The target was a glutathione transferase from Panagrolaimidae.

Target sequence: MNIKLHYLDVRARGESIKLFLKYVKQDFELDSFGFAEMKERNKESPNHKCPWVTIDGKELAEEFAILRFLSKKHGLYGKDDWDAAEIDMIADMFKDLIASTVPYLRIANGAIQGDLDTSKKEVLFPSFEKYLPSFINFVKNSGTGFLHSSGLSWADFVVANWITSYVNFDDEFKTKYPELIEYQTKVYDLPGVKEYVEERPHSFL

Starting minibinder sequence: MTLEELYDEYDDNPVFLAFARLYRQFKAAAEAEGSDDLSFEAFMDFVKDKLDEDEYDQFQRNFGDEEAEDLFDILQQ

The two are predicted to dock like this:
């Protein structure tokens, strides 16, 4: 497969795809562009948004759709259709967590008036308390040290990547959720992934 | 473009959110110091001091001077 990944110069929604490709040792070309270029470049994307990939001349957008396609080619999508559905469920639940933090993000960037410390206490931390115990339990109960009982899946790269962002948002995250830090370390210690994570430049997201 | 239109278009974009957050921090720092200098040049000096070398290089790769100034001017509204 000839893969080109098109994304903004940021970790965010592109990094899970990079982590996946590094783990499975799939060569790819990175087409990284700046925010200033994004609107024009996104016209080339199937949904006019990034990330998208070009794979053997065909184009596919949406982080999770890309990861599912790659997983069908490389594994990391469970042992059967039921495992795949459960992995999708876990990833969709994580999307719900991300969505629940949006009011905090809007205050943090100035889109709505509000106090940052108050919005952490009333939006961000309650979102963590509502959703993160489920992910701790998925890891604990899987028997594999990953989110699913079938072993490593594409969802692990999504969740491990977002833990990096949550540590940046909340100075107490590591203290409050040590099980998730141990989990992230396991994902980041995977061969191919470890070398990439150790060498990647710092990113403000 | 208006401030409302900017946020409507980019309110879930991680790079825009980082820019907007730096802008808020700049404004807060200027107020704390009693500074009248709210120029784009002062903002860029603040950004350069706030970010480490990798992050500042990333900022420059995302925003050319013209695009950063355009966003800054909209956020000043």
């Amino acid at each position: 497969m000839n893969i080109k990944l098109h994304y903004l110069d940021v970790r965010a929604r592109g990094e899970s795809i990079k982590l996946f490709l590094k783990y499975v040792k799939q060569d790819f070309e990175l087409d990284s562009f700046g925010f200033a270029e994004m609107k024009e470049r996104n016209k080339e994307s199937p949904n006019h948004k990034c990330p998208w990939v070009t794979i053997d001349g065909k184009e596919l957008a949406e982080e999770f759709a890309i990861l599912r396609f790659l997983s069908k080619k490389h594994g990391l999508y469970g042992k059967d259709d039921w495992d795949a559905a459960e992995i999708d469920m876990i990833a969709d639940m994580f999307k719900d967590l991300i969505a629940s933090t949006v009011p905090y993000l809007r205050i943090a960037n100035g889109a709505i008036q509000g106090d940052l410390d108050t919005s952490k206490k009333e939006v961000l931390f309650p979102s963590f308390e509502k959703y993160l115990p489920s992910f701790i339990n998925f890891v604990k109960n899987s028997g594999t040290g990953f989110l699913h009982s079938s072993g490593l899946s594409w969802a692990d790269f999504v969740v491990a990547n977002w833990i990096t962002s949550y540590v940046n948002f909340d100075d107490e995250f590591k203290t409050k959720y040590p099980e998730l830090i141990e989990y992230q370390t396991k994902v980041y210690d995977l061969p191919g992934v470890k070398e990439y994570v150790e060498e990647r430049p710092h990113s403000f997201l | 473009m208006t401030l409302e239109e900017l946020y409507d278009e980019y309110d879930d974009n991680p790079v825009f959110l980082a820019f907007a957050r730096l802008y808020r921090q700049f404004k807060a720092a200027a107020e704390a110091e009693g500074s009248d200098d709210l120029s784009f040049e002062a903002f860029m000096d603040f950004v350069k001091d706030k970010l480490d070398e990798d992050e500042y290089d990333q900022f420059q790769r995302n925003f050319g001077d013209e695009e950063a100034e355009d966003l800054f001017d909209i956020l000043q509204q």

Every structure and every effect on binding described here was computed, and none was measured.

The mutant D11G + D52L was predicted to leave binding essentially unchanged, so the starting design remained the incumbent. Binder Asp11, in a loop, had formed a salt bridge with target Arg106, which glycine only grazed. In another loop, Leu52 still lay against target His202 but lacked the aspartate's hydrogen bond, while binder Asp54 gained one to that histidine. Neither aspartate looked essential, although the new bond may have offset a loss.

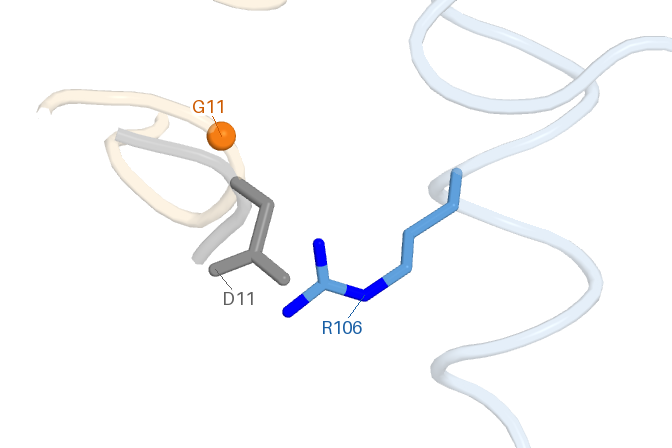
D11G is shown near target Arg106, with the old side chain in gray, the new one in orange and the target in blue. Dashes in these pictures mark polar contacts in a single prediction; the text follows the consensus of the predictions, so the two can differ.

F16M + R21K, both in helix 2, was predicted to diminish binding and was set aside. Met16 touched target Phe35 as Phe16 had, and Lys21, like the arginine, hardly reached the target. Elsewhere, binder Val15 lost target Leu8 and binder Arg24 lost its hydrogen bond to target Ile107, though binder Leu17 gained packing. A flexible methionine may have suited Phe35 less well than a rigid ring, but the swaps were not tested separately.

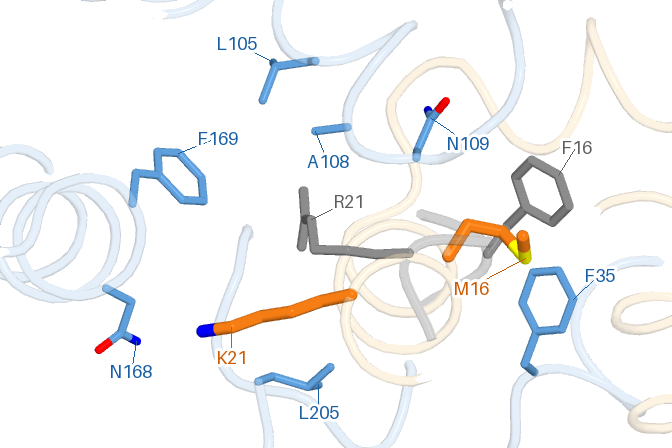
R21K and F16M are shown with target Phe35, Ala108, Asn168 and Phe169.

Predicted binding was also diminished by D52P + N62L, and the incumbent stayed. Pro52 gave up the contact with target His202. Binder Asn62, in helix 4, had hydrogen-bonded to the backbone of target Asp9 and Phe35. Leucine instead nestled against target Leu8, Asp9, Val10 and Phe204, keeping only a backbone-to-backbone bond with Phe35. The added packing apparently did not repay the polar contacts lost at the two positions.

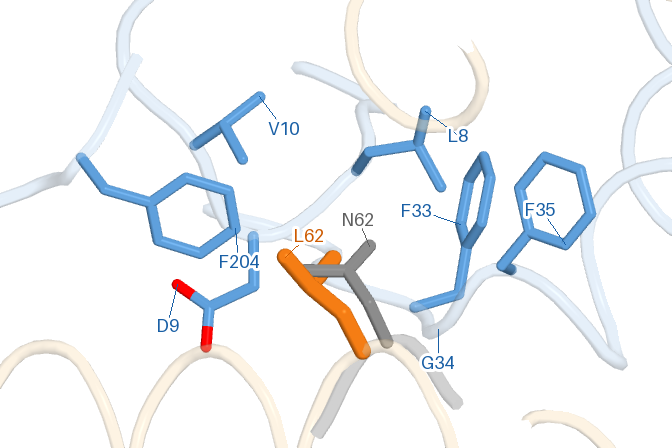
N62L is shown among target Leu8, Asp9, Val10, Phe35 and Phe204.

E55D + Q58H was predicted to diminish binding sharply and was dropped. In the incumbent's helix 4, Glu55 lay along target His202, Ser203 and Phe204, while Gln58 hydrogen-bonded to Ser203 and the backbone of Asp9 and Phe204 on the target. The mutant could not be placed reliably. Aspartate has less reach than glutamate, and a histidine ring cannot copy the geometry of a glutamine amide, so either swap could have been responsible.

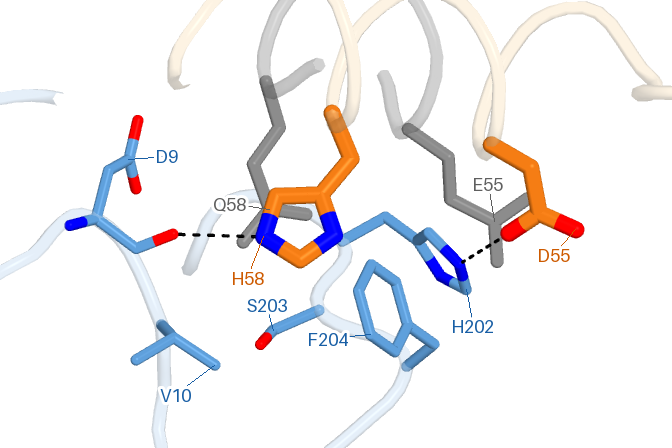
Q58H and E55D are shown with target Asp9, His202, Ser203 and Phe204.

With D54W + E55S, predicted binding was again greatly diminished, and the incumbent held. Binder Asp54 had rested against target Pro201 and His202, hydrogen-bonding to the latter's backbone. No dependable complex emerged, so the explanation was an inference: tryptophan may have crowded this end of the target, while serine was probably too short to cover the surface that Glu55 had.

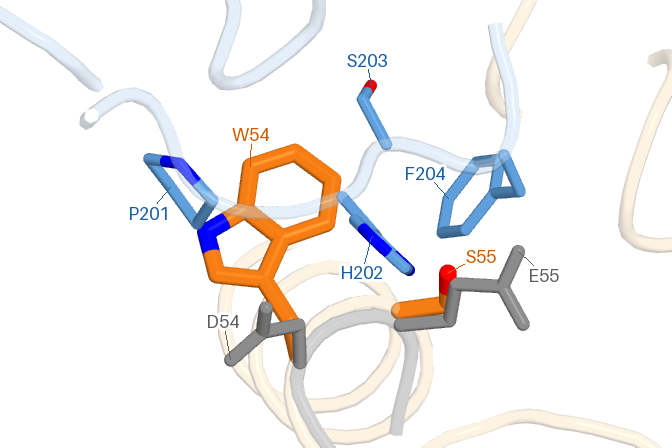
E55S and D54W are laid onto the incumbent's pose beside target Pro201, His202, Ser203 and Phe204.

Y7F + R21F + E31K was predicted to boost binding, and it became the incumbent. In helix 1, Phe7 kept the tyrosine's contacts with target Asn109, Gly110 and Ala111, despite lacking the hydroxyl to bond with the Asn109 backbone. Phe21 settled against target Ala108 and Leu116, where arginine had made only glancing contact. Position 31 stayed clear of the target with either charge. The new hydrophobic contact at position 21 was a plausible source of the gain, but no swap was isolated.

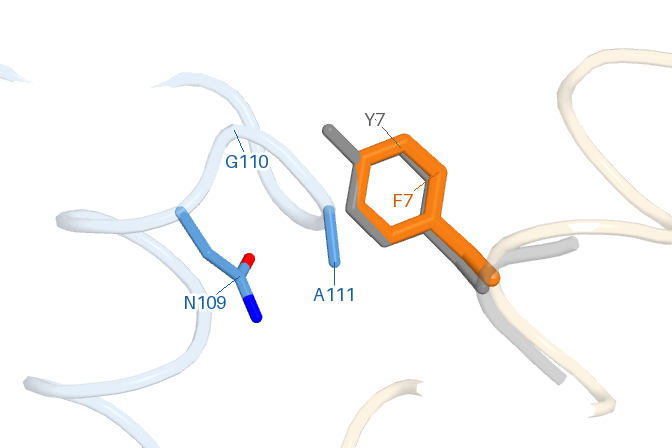
Y7F is shown against target Asn109, Gly110 and Ala111.

The mutant F7Y + R61I + N62A was predicted to diminish binding severely and was not kept. Its position on the target was too uncertain to read contacts from. Tyr7 merely restored a residue the starting design had accommodated, which cast suspicion on helix 4. There, isoleucine could not replace the salt bridge from binder Arg61 to target Asp9, and alanine lacked the amide with which Asn62 had held the target backbone.

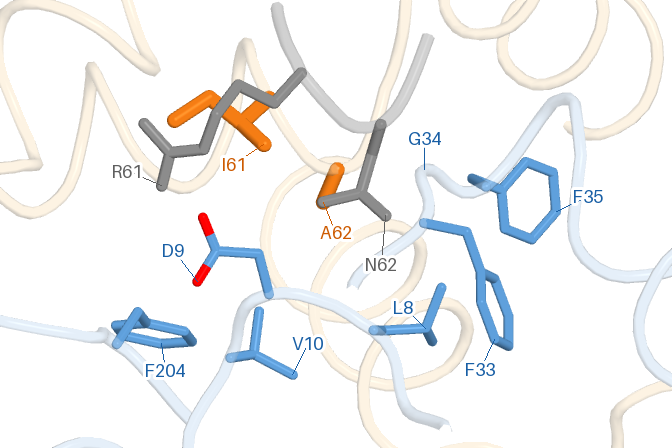
N62A and R61I are shown near target Asp9, Gly34 and Phe35.

For D12E + R24L, the prediction was greatly diminished binding, leaving the incumbent in place. Binder Asp12, in the loop after helix 1, had made a backbone hydrogen bond with target Arg13, which Glu12 only brushed. Binder Arg24 had hydrogen-bonded to the backbone of target Ile107 and Gly114, whereas leucine lay against Ala108 and Leu116. Binder Phe7 also slipped off target Gly110 and Ala111. Backbone carbonyls welcome a donor such as arginine, so losing it may have loosened this edge, though D12E could have contributed.

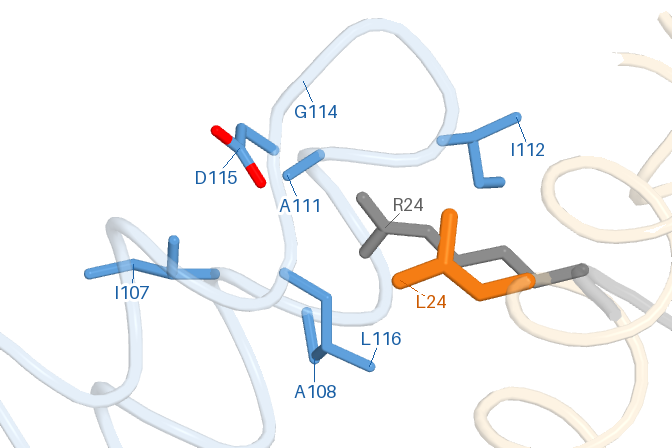
R24L is shown with target Ile107, Ala108, Gly114 and Leu116.

N62L on its own was predicted to diminish binding markedly and was discarded. Leucine again packed against target Leu8, Asp9 and Phe204, and again forfeited the side-chain hydrogen bonds to the backbone of Asp9 and Phe35. Binder Asn13 also lost target Phe35. This single swap suggested that, despite the hydrophobic surroundings, the target's backbone needed a polar partner here, since burying backbone groups without one is costly.

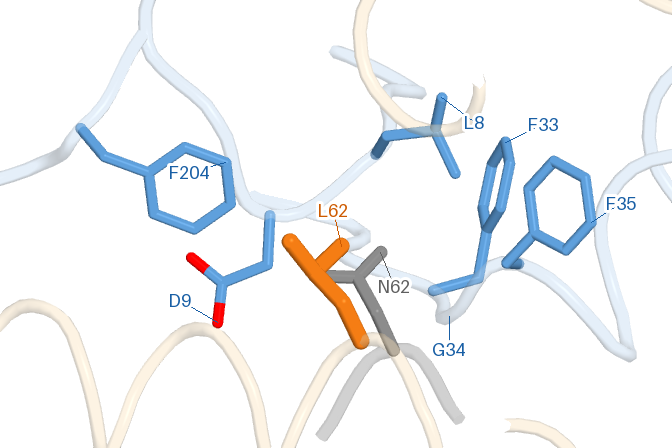
N62L is shown beside target Leu8, Asp9, Phe35 and Phe204.

N13D was predicted to diminish binding steeply, so the incumbent stood. Binder Asn13, in the loop leading into helix 2, had sat against target Phe35 and Met38, and the mutant yielded no trustworthy placement. Aspartate is almost the same shape as asparagine, so the likely problem was a negative charge pressed against nonpolar side chains.

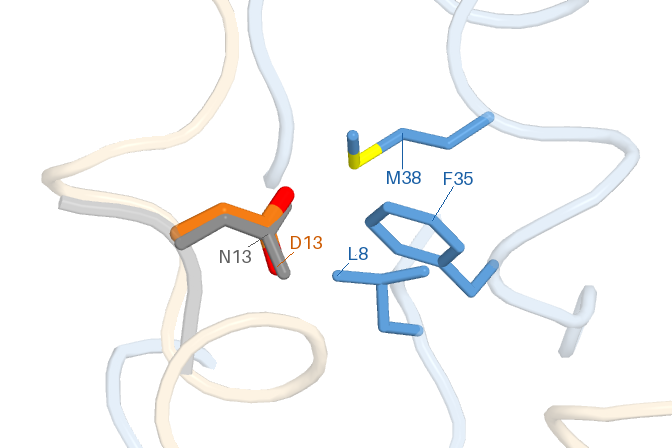
N13D is shown near target Leu8, Phe35 and Met38.

Predicted binding was heavily diminished by Q58F + N62H + E67D, which went no further. Phe58 touched target Val10, His202 and Ser203 but made none of the glutamine's hydrogen bonds. His62 kept a bond to the backbone of target Asp9 while losing those to Phe35 and Ala36. In helix 5, the shorter Asp67 no longer reached target Ala36. The rings seemed poor substitutes for the amides, although the cost could not be divided among the swaps.

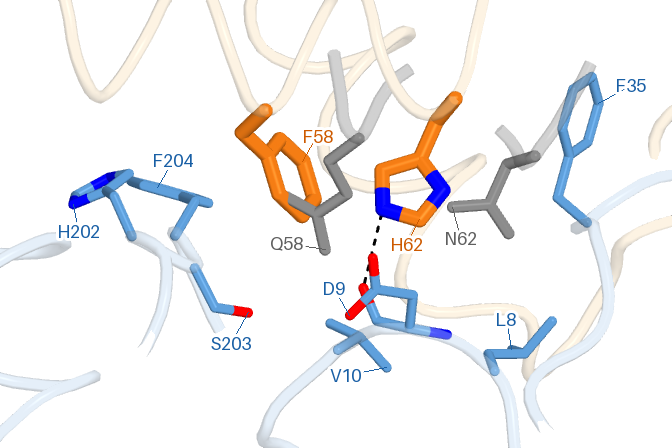
Q58F and N62H are shown with target Asp9, Val10, Phe35, His202 and Ser203.

N62Y, too, was predicted to diminish binding greatly and was rejected. No reliable complex was obtained. Tyrosine can hydrogen-bond, but its hydroxyl sits at the far end of a large ring, probably out of position for the backbone of target Asp9 and Phe35. Together with the leucine result, this suggested that position 62 needed both the compactness and the polarity of asparagine.

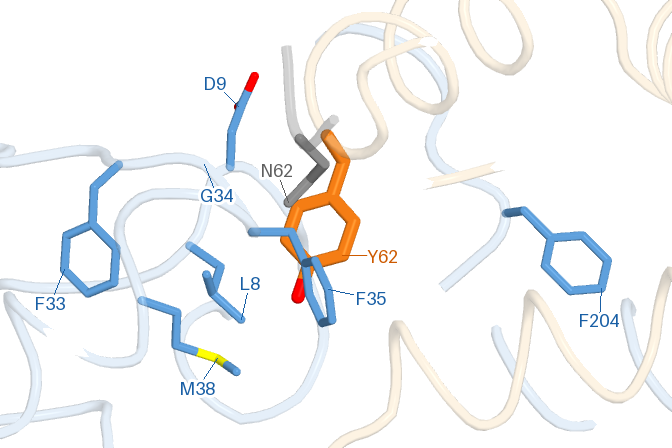
N62Y is shown near target Asp9, Gly34 and Phe35.

The single swap L17M was predicted to boost binding and was carried forward in the new incumbent. Binder Leu17, in helix 2, had leaned on the polar target residue Asn109, whereas methionine reached target Leu105. Its longer, unbranched side chain appeared to have found a better-matched hydrophobic partner.

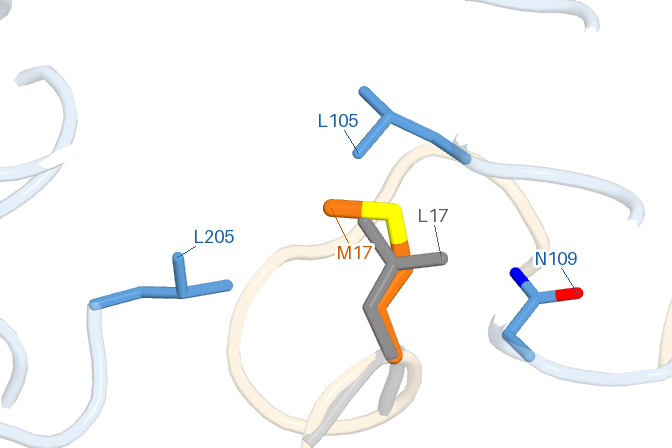
L17M is shown with target Leu105, Asn109 and Leu205.

N13T was predicted to diminish binding strongly, and the incumbent was retained. Thr13 still touched target Phe35 and Met38, but other contacts gave way: binder Pro14 lost target Leu205, binder Glu55 lost target Phe204, and binder Asn62 lost a hydrogen bond to target Phe35. Threonine is neutral, so charge could not explain both results at this position. Its branch close to the backbone may have disturbed the loop and shifted the binder.

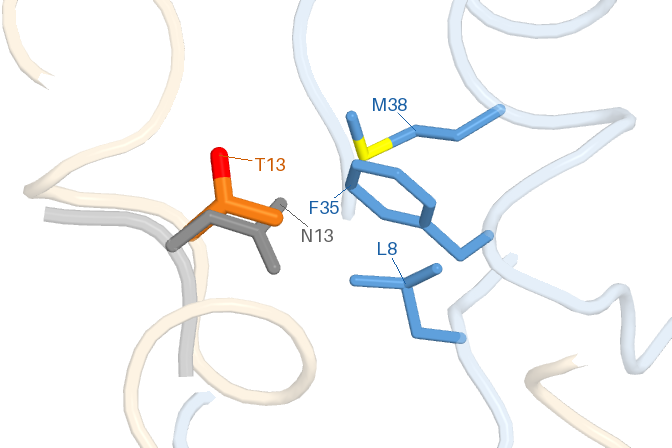
N13T is shown against target Leu8, Phe35 and Met38.

The helix 2 pair F16I + A18I was predicted to diminish binding by a wide margin and was not adopted. Ile16 stayed on target Phe35 but offered no aromatic face. Ile18 contacted target Leu205 where alanine had contacted Phe204, and binder Glu55 and Gln58 both lost their hold on Phe204. From this mutant alone, either the missing ring or the added bulk could have been the cause.

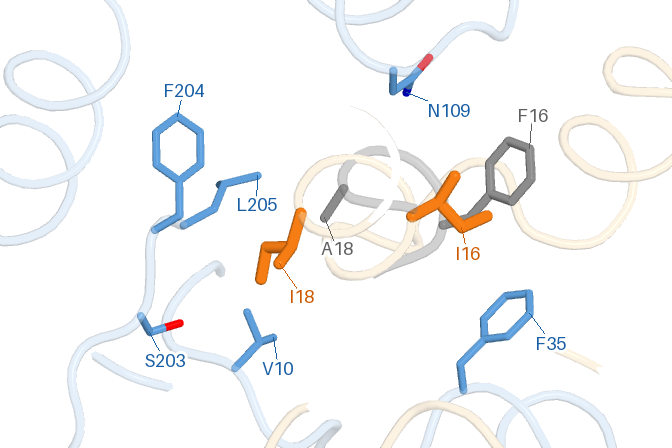
A18I and F16I are shown with target Phe35, Phe204 and Leu205.

D11A + A18I was predicted to boost binding and took over as the incumbent. Ala11 kept a backbone hydrogen bond with target Asn109 and surrendered the salt bridge to target Arg106, which neighboring binder Asp12 picked up. Ile18 again met target Leu205, now joined by binder Met17 in a small hydrophobic cluster. Neither swap could claim the gain alone. Since A18I was tolerated here, F16I became the likelier cause of the previous decline.

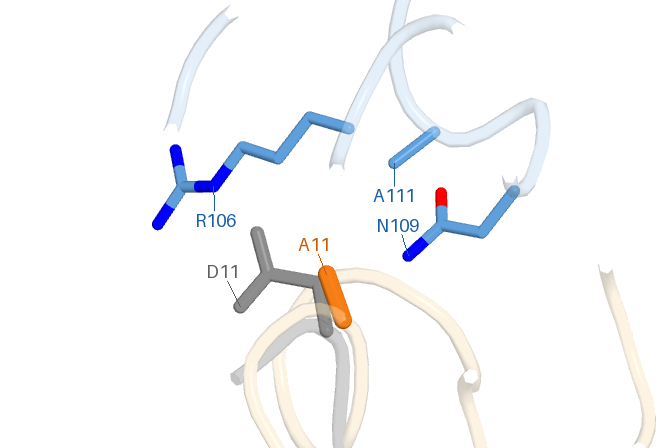
D11A is shown near target Arg106, Asn109 and Ala111.

V15S + Q58P + F63N was predicted to diminish binding drastically, so nothing was carried forward. The mutant had no credible placement. Binder Val15 had fitted among target Leu8, Val10 and Phe35, and binder Phe63 had also touched Phe35, so polar replacements presumably weakened this hydrophobic center. Proline removed the hydrogen bonds from Gln58 to target Asp9 and Ser203 and may have distorted helix 4.

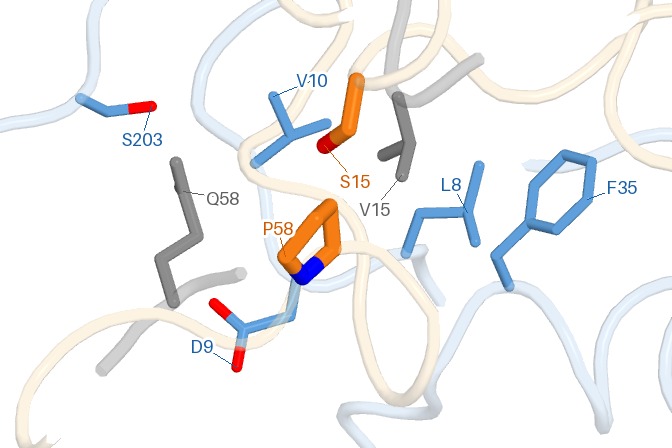
V15S and Q58P are laid onto the incumbent's pose near target Leu8, Asp9, Val10, Phe35 and Ser203.

Under F7P + D12N, predicted binding was greatly diminished, and the incumbent survived. Again the complex could not be modelled with confidence. Proline removed the ring that had covered target Asn109, Gly110 and Ala111, and risked kinking helix 1. Neutral Asn12 could not sustain the salt bridge with target Arg106, and with position 11 now alanine, that neighbor could not take it back.

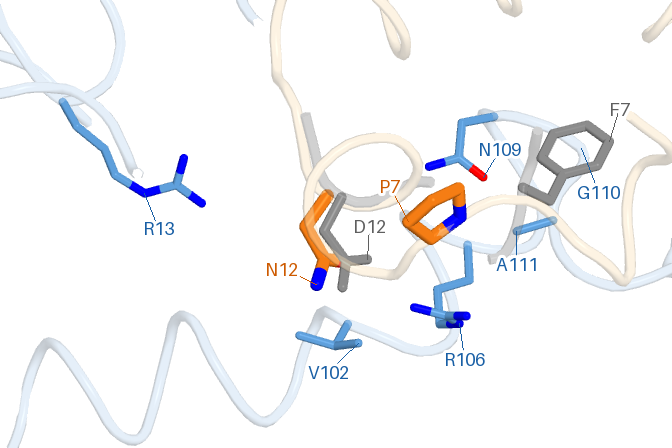
D12N and F7P are shown with target Arg106, Asn109, Gly110 and Ala111.

The best design overall carried Y7F + D11A + L17M + A18I + R21F + E31K. Its interface was modelled with confidence, and the swaps together were predicted to boost binding greatly over the start.

Final sequence: MTLEELFDEYADNPVFMIFAFLYRQFKAAAKAEGSDDLSFEAFMDFVKDKLDEDEYDQFQRNFGDEEAEDLFDILQQ

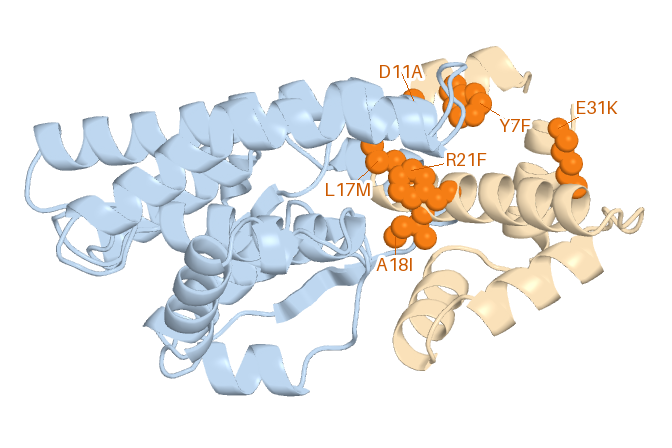
The whole final complex is shown with the target in pale blue, the binder in pale orange and the side chains that differ from the start as orange spheres.

The predictions favored a binder that surrounded target Phe35 with nonpolar side chains, including Tyr10, Val15, Phe16 and Phe63, and kept Asn13 beside it. They favored compact amides facing the target's backbone, most clearly Asn62 and probably Gln58, with binder Arg61 paired to target Asp9 and binder Asp54 and Glu55 along target His202. Room for improvement lay around target Leu105, Ala108 and Leu205, where the best design placed hydrophobic Met17, Phe21 and Ile18, though only Met17 was tested alone. Nearby, it kept an aromatic ring at position 7, a hydrogen-bond donor at 24 and an aspartate within reach of target Arg106.

The clearest things to avoid were aspartate or threonine at binder position 13 and leucine or tyrosine at 62. Combined swaps also cautioned against losing the ring at 16, shortening Glu55, putting proline into the helices, and trading hydrogen bonds to the target's backbone for extra packing.